Changes to an antibody Fv against prefoldin subunit beta

The target was prefoldin subunit beta from Methanosphaera sp.: MDIQQNVQEQLNQFQQVQQQAQSIAMQKQTVSLQINEAKKALDELSKTNDDQEVYKTAGPLLIKTTKAESEAELKDNIEMLEIRQKTIEKQEKRISSRLEELQTSLKTAMSQIQQ

The starting Fv, with heavy (H:) and light (L:) chains each numbered sequentially and target residues left unprefixed, was: VH: EVQLVQSGAEVKKPGASVKVSCKASGYTPTDDVFYWVRQAPGQGLEWIGEIDESIGFTNFNEKFKSRATLTVDTSTSTAYLELSSLRSEDTAVYYCARGPYFEYWGQGTLVTVSS VL: DIQMTQSPSSLSASVGDRVTITCKASQNVENELAWFQQKPGKAPKGLIRSASTLQSGVPSRFSGSGSGTDFTLTISSLQPEDFATYYCQQDYSDTITFGQGTKVEIK

A model of the two together, with the target as the first chain:
Amino acid sequence: MDIQQNVQEQLNQFQQVQQQAQSIAMQKQTVSLQINEAKKALDELSKTNDDQEVYKTAGPLLIKTTKAESEAELKDNIEMLEIRQKTIEKQEKRISSRLEELQTSLKTAMSQIQQ
Amino acid sequence: EVQLVQSGAEVKKPGASVKVSCKASGYTPTDDVFYWVRQAPGQGLEWIGEIDESIGFTNFNEKFKSRATLTVDTSTSTAYLELSSLRSEDTAVYYCARGPYFEYWGQGTLVTVSS
Amino acid sequence: DIQMTQSPSSLSASVGDRVTITCKASQNVENELAWFQQKPGKAPKGLIRSASTLQSGVPSRFSGSGSGTDFTLTISSLQPEDFATYYCQQDYSDTITFGQGTKVEIK
């Protein structure tokens, strides 16, 4: 009974951490796409005239802005997103280590049941 | 600007628990991780653990795993460290920190454990 | 756990001196090594990330070098505000560990 309860508890933990790994992988993809979009916007903005109308989103609104303000804001956003990306990479490494640890423990616990 | 403001100093008896708060302000887009570090008088820095509020993941220094609880109240952007079964050697300044490079630190909370 | 050992534990120096502090990891941490400065009664402040990258607002007299297991923090010309305790930190493994600290004092 204690062995069966231990296996069930480890399986529950494994499934929980597996869900966390999926969540962080989705966040990683989202942040990567946001960085790429911001970098592409900066690149396109560098090709425009100073007189060209530039708009930014603010929730449901489009707000007129300037090329200079947009460039500064995009650079700031990229910097913050790259900080977020580093955090995600660190947590992904921690979650991967936890999954390997739990997988090994489950494998051991399952072999004990067969004995 | 990111600021981390911690709760005030505490005096506790052995066997009691303490709960230290860390309120974050000025924060978007954000690193979702709070780190906790302590420093005993005249001693170095000791990492306690971390919490990633976005996925509900915690990771602990093994030394503290059985006694430490990390939580976040997302509505107030406040992290909590609770340490139970206090001993005199738990007397320390407790810091919260944020950022993948520990860019932001709270001012510290002195916890004194004495009989 | 990866143990971080700093040398020396303390040193005395004069303004203008070149100061070198070393940090040795018990295992390879690649470049996931940071340096922090802490003054009495204050929280630590980041100096160097990724072994050699200066944090924002840190004076250029600070530099970091090394990789793998052996790392060095150098202060090229010590200033009065640099008298503090310095810590290295690894963040390569699934745990975080700090060196025991190096106190830099006025000679």
């Amino acid at each position: 009974m204690d062995i069966q309860q231990n296996v069930q508890e480890q399986l529950n933990q494994f499934q929980q951490v597996q869900q966390q790994a999926q969540s962080i992988a989705m966040q990683k993809q989202t942040v990567s796409l946001q960085i790429n979009e911001a970098k592409k916007a900066l690149d396109e903005l560098s090709k425009t005239n100073d007189d060209q109308e530039v708009y930014k989103t603010a929730g449901p609104l489009l707000i007129k802005t300037t090329k200079a303000e947009s460039e500064a804001e995009l650079k700031d956003n990229i910097e913050m997103l790259e900080i977020r990306q580093k955090t995600i990479e660190k947590q992904e490494k921690r979650i991967s280590s936890r999954l390997e640890e739990l997988q090994t423990s489950l494998k051991t616990a399952m072999s004990q049941i067969q004995q | 600007e990111v600021q981390l403001v911690q709760s005030g100093a505490e005096v506790k008896k052995p066997g009691a628990s303490v709960k230290v708060s860390c309120k974050a302000s000025g924060y978007t887009p954000t690193d979702d991780v709070f780190y906790w570090v302590r420093q005993a008088p005249g001693q170095g820095l000791e990492w306690i653990g971390e919490i990633d509020e976005s996925i509900g993941f915690t990771n602990f220094n093994e030394k503290f795993k059985s006694r430490a609880t990390l939580t976040v109240d997302t509505s107030t952007s406040t992290a909590y460290l609770e340490l139970s079964s206090l001993r005199s050697e738990d007397t320390a300044v407790y810091y919260c920190a944020r950022g993948p490079y520990f860019e932001y630190w709270g001012q510290g909370t002195l916890v004194t454990v004495s009989s | 756990d990866i143990q971080m050992t700093q040398s020396p534990s303390s040193l005395s120096a004069s303004v203008g001196d070149r100061v070198t502090i070393t940090c040795k990891a018990s295992q390879n941490v690649e470049n996931e090594l940071a340096w922090f400065q802490q003054k009495p009664g204050k929280a630590p402040k980041g100096l160097i990330r990724s072994a050699s990258t200066l944090q924002s607002g840190v004076p250029s007299r600070f530099s970091g070098s090394g990789s793998g297991t052996d790392f060095t923090l150098t202060i090229s010309s010590l200033q009065p505000e640099d008298f503090a305790t310095y810590y290295c930190q690894q963040d390569y493994s699934d745990t975080i560990t700090f060196g025991q600290g190096t106190k830099v004092e006025i000679k």

Every structure and binding outcome here was computed, not measured.

Candidate 1. Per the model, binding after H:D31S, H:S54D and H:E103T moved downward from the starting Fv, our first working design. H:D31 had hydrogen-bonded to T87, whereas serine only grazed R84. H:D54 merely brushed Q27, and H:T103 lost a faint contact with I83. Nearby, H:P100 let go of K86 and K90, so a looser hold on that helix may explain the decline.

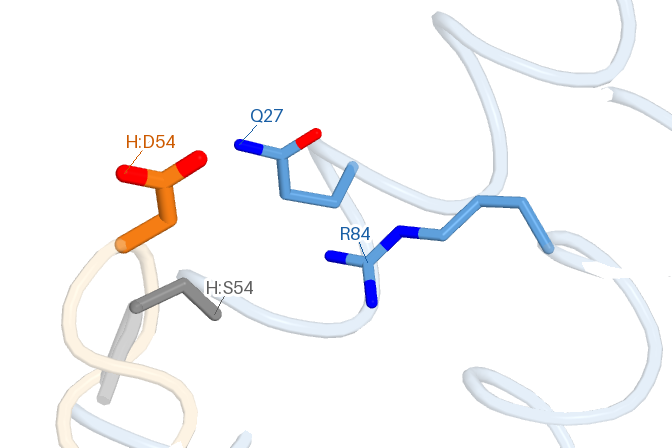
H:S54D beside Q27 and R84, with the old side chain gray, the new one orange and target residues blue. Here and below, any dashes link polar atoms that lie close in one sampled model; some don't hold up in repeat predictions, and the text doesn't count them.

Candidate 2. Carrying H:P29F, the binder formed a predicted interaction that roughly matched the working design's. Proline in this first heavy-chain loop had rested against M80, and phenylalanine did likewise. Either nonpolar ring suits methionine, and the larger apparently added little here. The change was not kept.

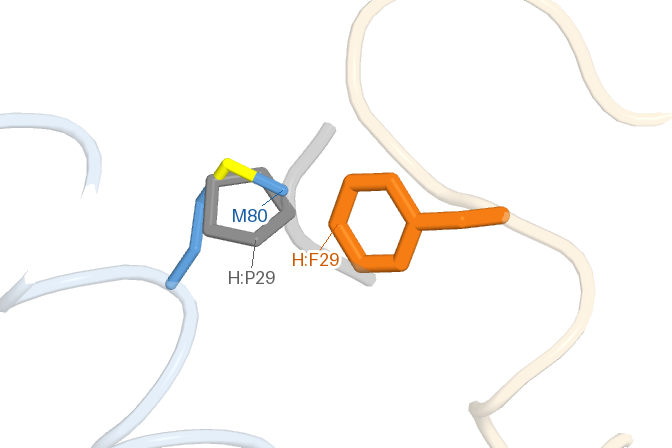
H:P29F near M80, with the old binder overlaid on the new pose.

Candidate 3. Next came H:D31Y, H:P100Q and L:D91Y, a large predicted regression from the working design. H:Y31 lost the hydrogen bond to T87, and H:Q100 only skimmed I83 and K86, where proline had sat snugly. L:Y91 traded salt bridges with K90 and R94 for a backbone hydrogen bond to K90. H:E50 also lost R94, so leaving that arginine without its acidic partners was probably costly despite new salt bridges elsewhere.

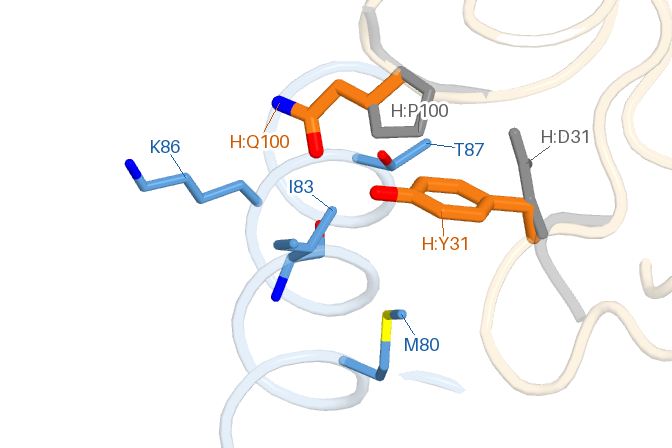
H:P100Q and H:D31Y with M80, I83, K86 and T87, the old binder overlaid on the new pose.

Candidate 4. The variant with H:D31N, H:V33L and H:I55W was predicted to associate about as readily as the working design. H:N31 and H:L33 made only light contact with T87, which their predecessors had held. Tryptophan gave up a backbone hydrogen bond to Q20 but spread across Q20, I24 and I95. The pose shifted, and the broader nonpolar contact may have offset the losses. We kept the starting Fv.

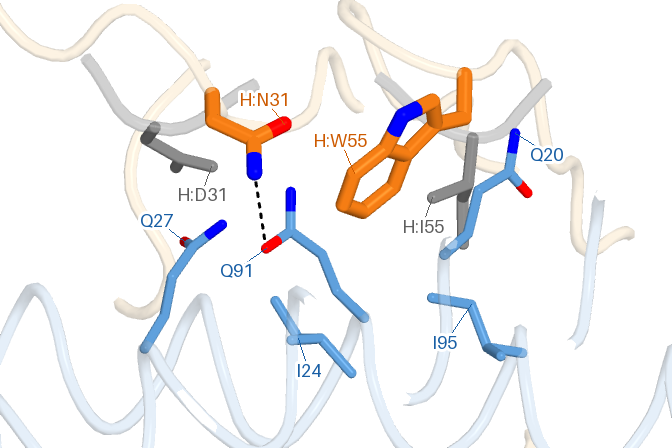
H:I55W and H:D31N with Q20, I24, Q27, Q91 and I95, the old binder overlaid on the new pose.

Candidate 5. Predicted binding after H:I55G, H:N59R and H:P100N was far weaker than the working design's. The model could not place this binder reliably, so its new contacts were unknown. Glycine removed the side chain that had met I24, asparagine replaced the rigid proline against I83 and K86, and arginine added positive charge at a position near R94. Any of these could have contributed.

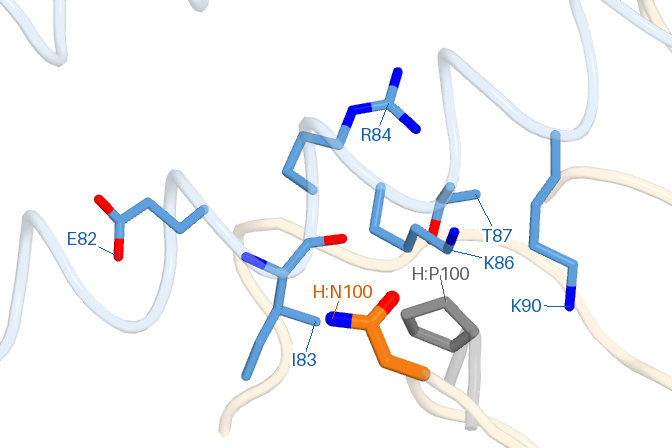
H:P100N with E82, I83, R84, K86, T87 and K90, the variant overlaid on the earlier design's pose.

Candidate 6. With H:T28E, H:Y35W and H:F57H, modelled binding moved sharply downward from the working design. H:28 stayed off the target, and H:W35 leaned on R94. H:F57 had lain against Q20, R94, I95 and R98, but the smaller, more polar histidine offered only a hydrogen bond to Q91. That lost packing plausibly mattered, as did broken salt bridges from L:E32 to K86 and from L:D91 to R94.

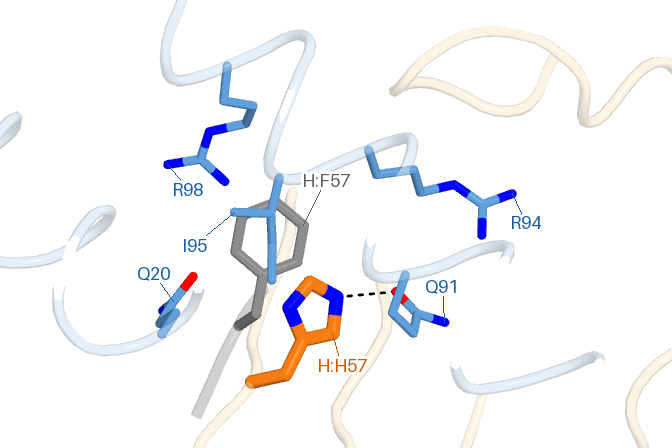
H:F57H among Q20, Q91, R94, I95 and R98.

Candidate 7. Carrying H:F57Y, L:D91E and L:Y92W, the binder was expected to hold the target about as well as the working design. These changes largely preserved the chemistry. Tyrosine retained I95 while moving toward I24 and Q91, and glutamate still paired with K90 and R94. Tryptophan kept the backbone hydrogen bond to K93 and also lay against that lysine. None was carried forward.

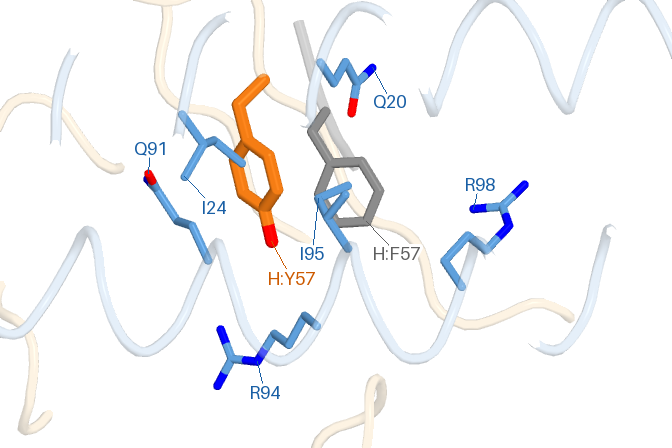
H:F57Y among Q20, I24, Q91, R94, I95 and R98.

Candidate 8. The combination of H:S54R, H:Y101R and L:Y92V was a predicted regression from the working design. H:R54 hydrogen-bonded to Q27 but came close to R84, another positive charge. H:R101 left K86 for M80 and I83, and L:V92 lost K93. The pose shifted, bringing H:K65 near R94, so repulsion may have compounded the lost contacts.

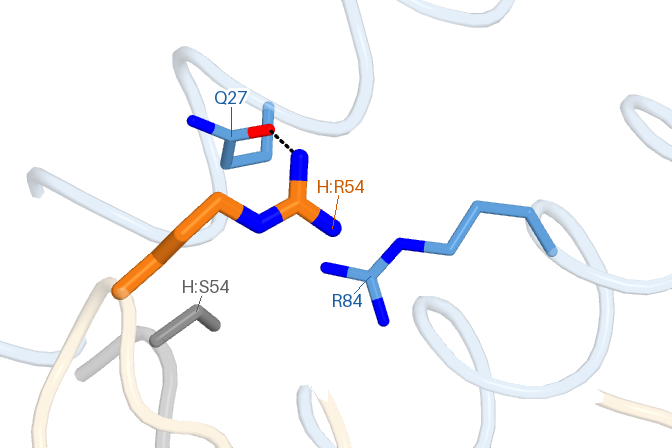
H:S54R beside Q27 and R84.

Candidate 9. The H:D52L variant was predicted to associate more readily than the working design. Aspartate in this second heavy-chain loop had hardly reached Q91, whereas leucine settled against it. In the neighboring loop, H:P29 gained contact with R84 and H:D31 formed a salt bridge to it. A nonpolar side chain probably fitted this spot better than a charge lacking a close partner. This became the working design.

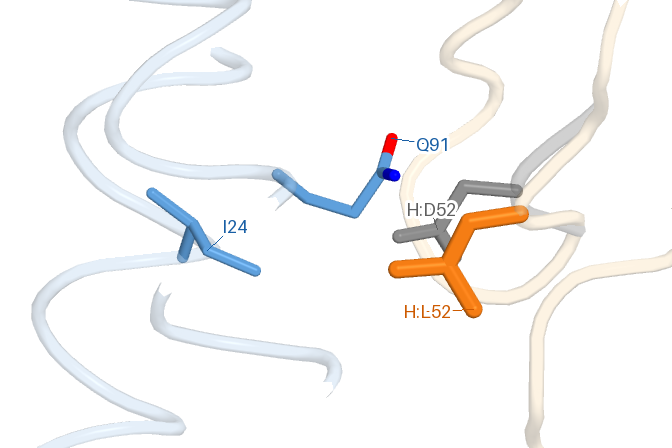
H:D52L beside I24 and Q91.

Candidate 10. Computed binding after H:T28S, H:P29K and L:Y92R was about the same as the new working design's. H:S28 made no lasting contact, H:K29 kept M80 but lost I83 and R84, and L:R92 released K93. H:T30 moved against M80 and I83, perhaps compensating for these losses and for H:D31's broken salt bridge. We did not keep these changes.

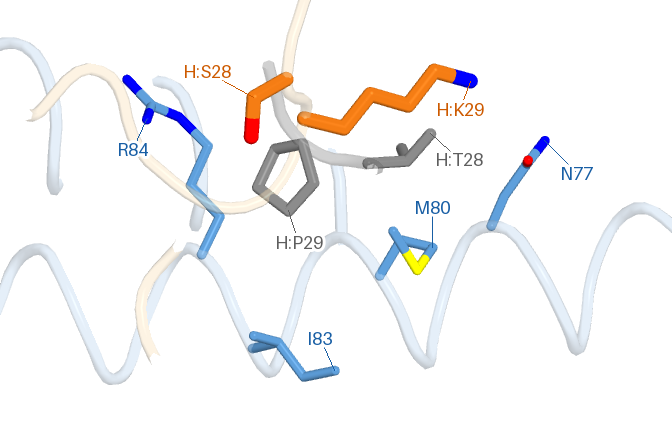
H:P29K and H:T28S with N77, M80, I83 and R84.

Candidate 11. Per the model, H:D31L, H:E50K and L:D94F sent binding far below the working design's. H:D31 had paired with R84, and H:E50 had paired with R94 while hydrogen-bonding to Q91. Neither replacement held the target, and the pose shifted. L:F94 pressed more closely on R94 and S97, but that apparently could not make up for removing acids from a positively charged surface.

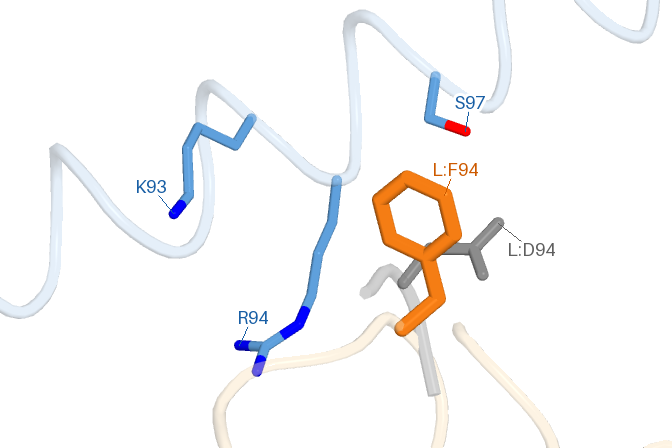
L:D94F beside K93, R94 and S97.

Candidate 12. Carrying H:P29F, L:E30K and L:L33V, the binder formed a stronger predicted interaction than the working design. H:F29 kept M80 and R84 while giving up I83, and L:D94 gained a hydrogen bond to S97. Neither changed light-chain position held the target before or after. H:P29F alone had been neutral in the starting Fv, and these contacts did not reveal which change helped. All three joined H:D52L in the working design.

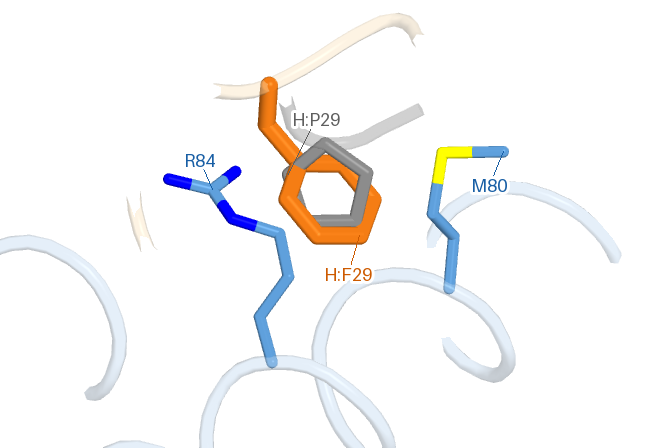
H:P29F near M80 and R84, with the old binder overlaid on the new pose.

Candidate 13. Next was H:L52Q, a predicted step back from the working design. Glutamine replaced leucine's packing against Q91 with hydrogen bonds to Q27 and Q91, while H:E50 lost its own bond to Q91. Polar groups must shed water to pair up, so new hydrogen bonds need not bring a net gain. Leucine had now outperformed both aspartate and glutamine, suggesting a preference for nonpolar contact here.

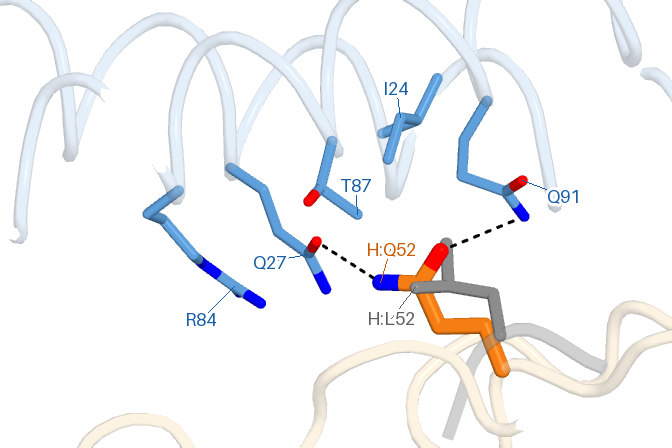
H:L52Q among I24, Q27, R84, T87 and Q91.

Candidate 14. The variant with H:T28L, H:D31P and H:E103K was expected to associate less readily than the working design. H:L28 only brushed R84. H:P31 nestled against Q27, R84 and I88 but could not keep aspartate's salt bridge to R84. H:K103 lost a slight contact with I83, and H:P100 and H:Y101 both released K86. Those losses probably outweighed the new packing.

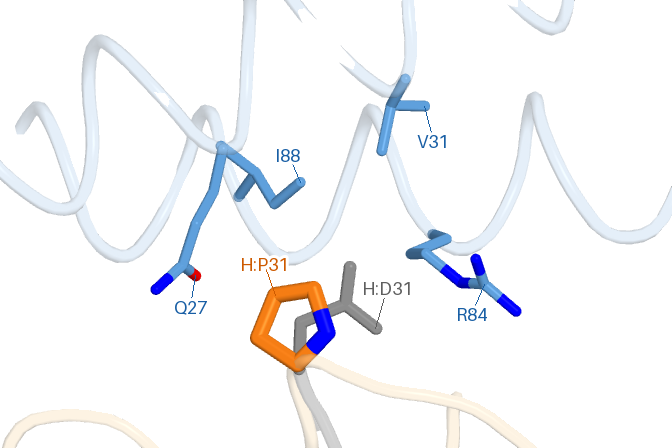
H:D31P among target residues Q27, V31, R84 and I88.

Candidate 15. Predicted binding after H:F29S, H:D32N and L:V33L was weaker than the working design's. Serine lost the phenylalanine's contacts with M80 and R84. H:32 remained only lightly engaged, and the restored L:L33 stayed off the target. Losing the ring was the most visible explanation, although neutralizing H:D32 or undoing the light-chain change could also have mattered.

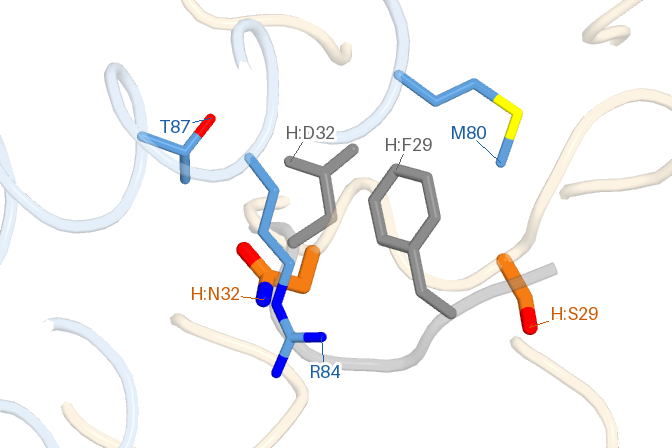
H:F29S and H:D32N with M80, R84 and T87.

The best design overall was candidate 12, carrying H:P29F, H:D52L, L:E30K and L:L33V. It had a confidently modelled interface and was predicted to bind far better than the starting Fv.

Its sequence was: VH: EVQLVQSGAEVKKPGASVKVSCKASGYTFTDDVFYWVRQAPGQGLEWIGEILESIGFTNFNEKFKSRATLTVDTSTSTAYLELSSLRSEDTAVYYCARGPYFEYWGQGTLVTVSS VL: DIQMTQSPSSLSASVGDRVTITCKASQNVKNEVAWFQQKPGKAPKGLIRSASTLQSGVPSRFSGSGSGTDFTLTISSLQPEDFATYYCQQDYSDTITFGQGTKVEIK

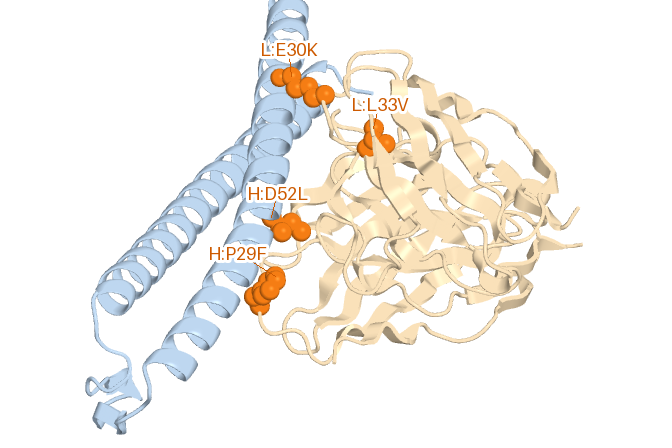
The whole final complex, with the target pale blue, the binder pale orange and side chains differing from the start as orange spheres.

On this helical, positively charged surface, the predictions favored well-placed acids alongside nonpolar packing. H:E50 paired with R94, L:D91 with K90 and R94, L:E32 with K86, and H:D31 with R84. Glutamate appeared acceptable at L:91, and H:31 could lose its charge without a net penalty in one combination. Hydrogen bonds to Q20, Q27, Q91, K93, S97 and R98 completed the polar contacts.

For packing, the clearest preference was leucine at H:52 against Q91, the only gain traced to a single change. The predictions also favored phenylalanine or tyrosine at H:57 against I95, proline and tyrosine at H:100 and H:101 around K86, and a side chain at H:29 able to reach M80.

What they disfavored, apart from polar residues at H:52, was inferred from combined changes: removing R94's acidic partners, placing positive charge near R84 or R94, replacing H:P100 with a polar residue, and trading the packing at H:29 or H:57 for a smaller polar side chain.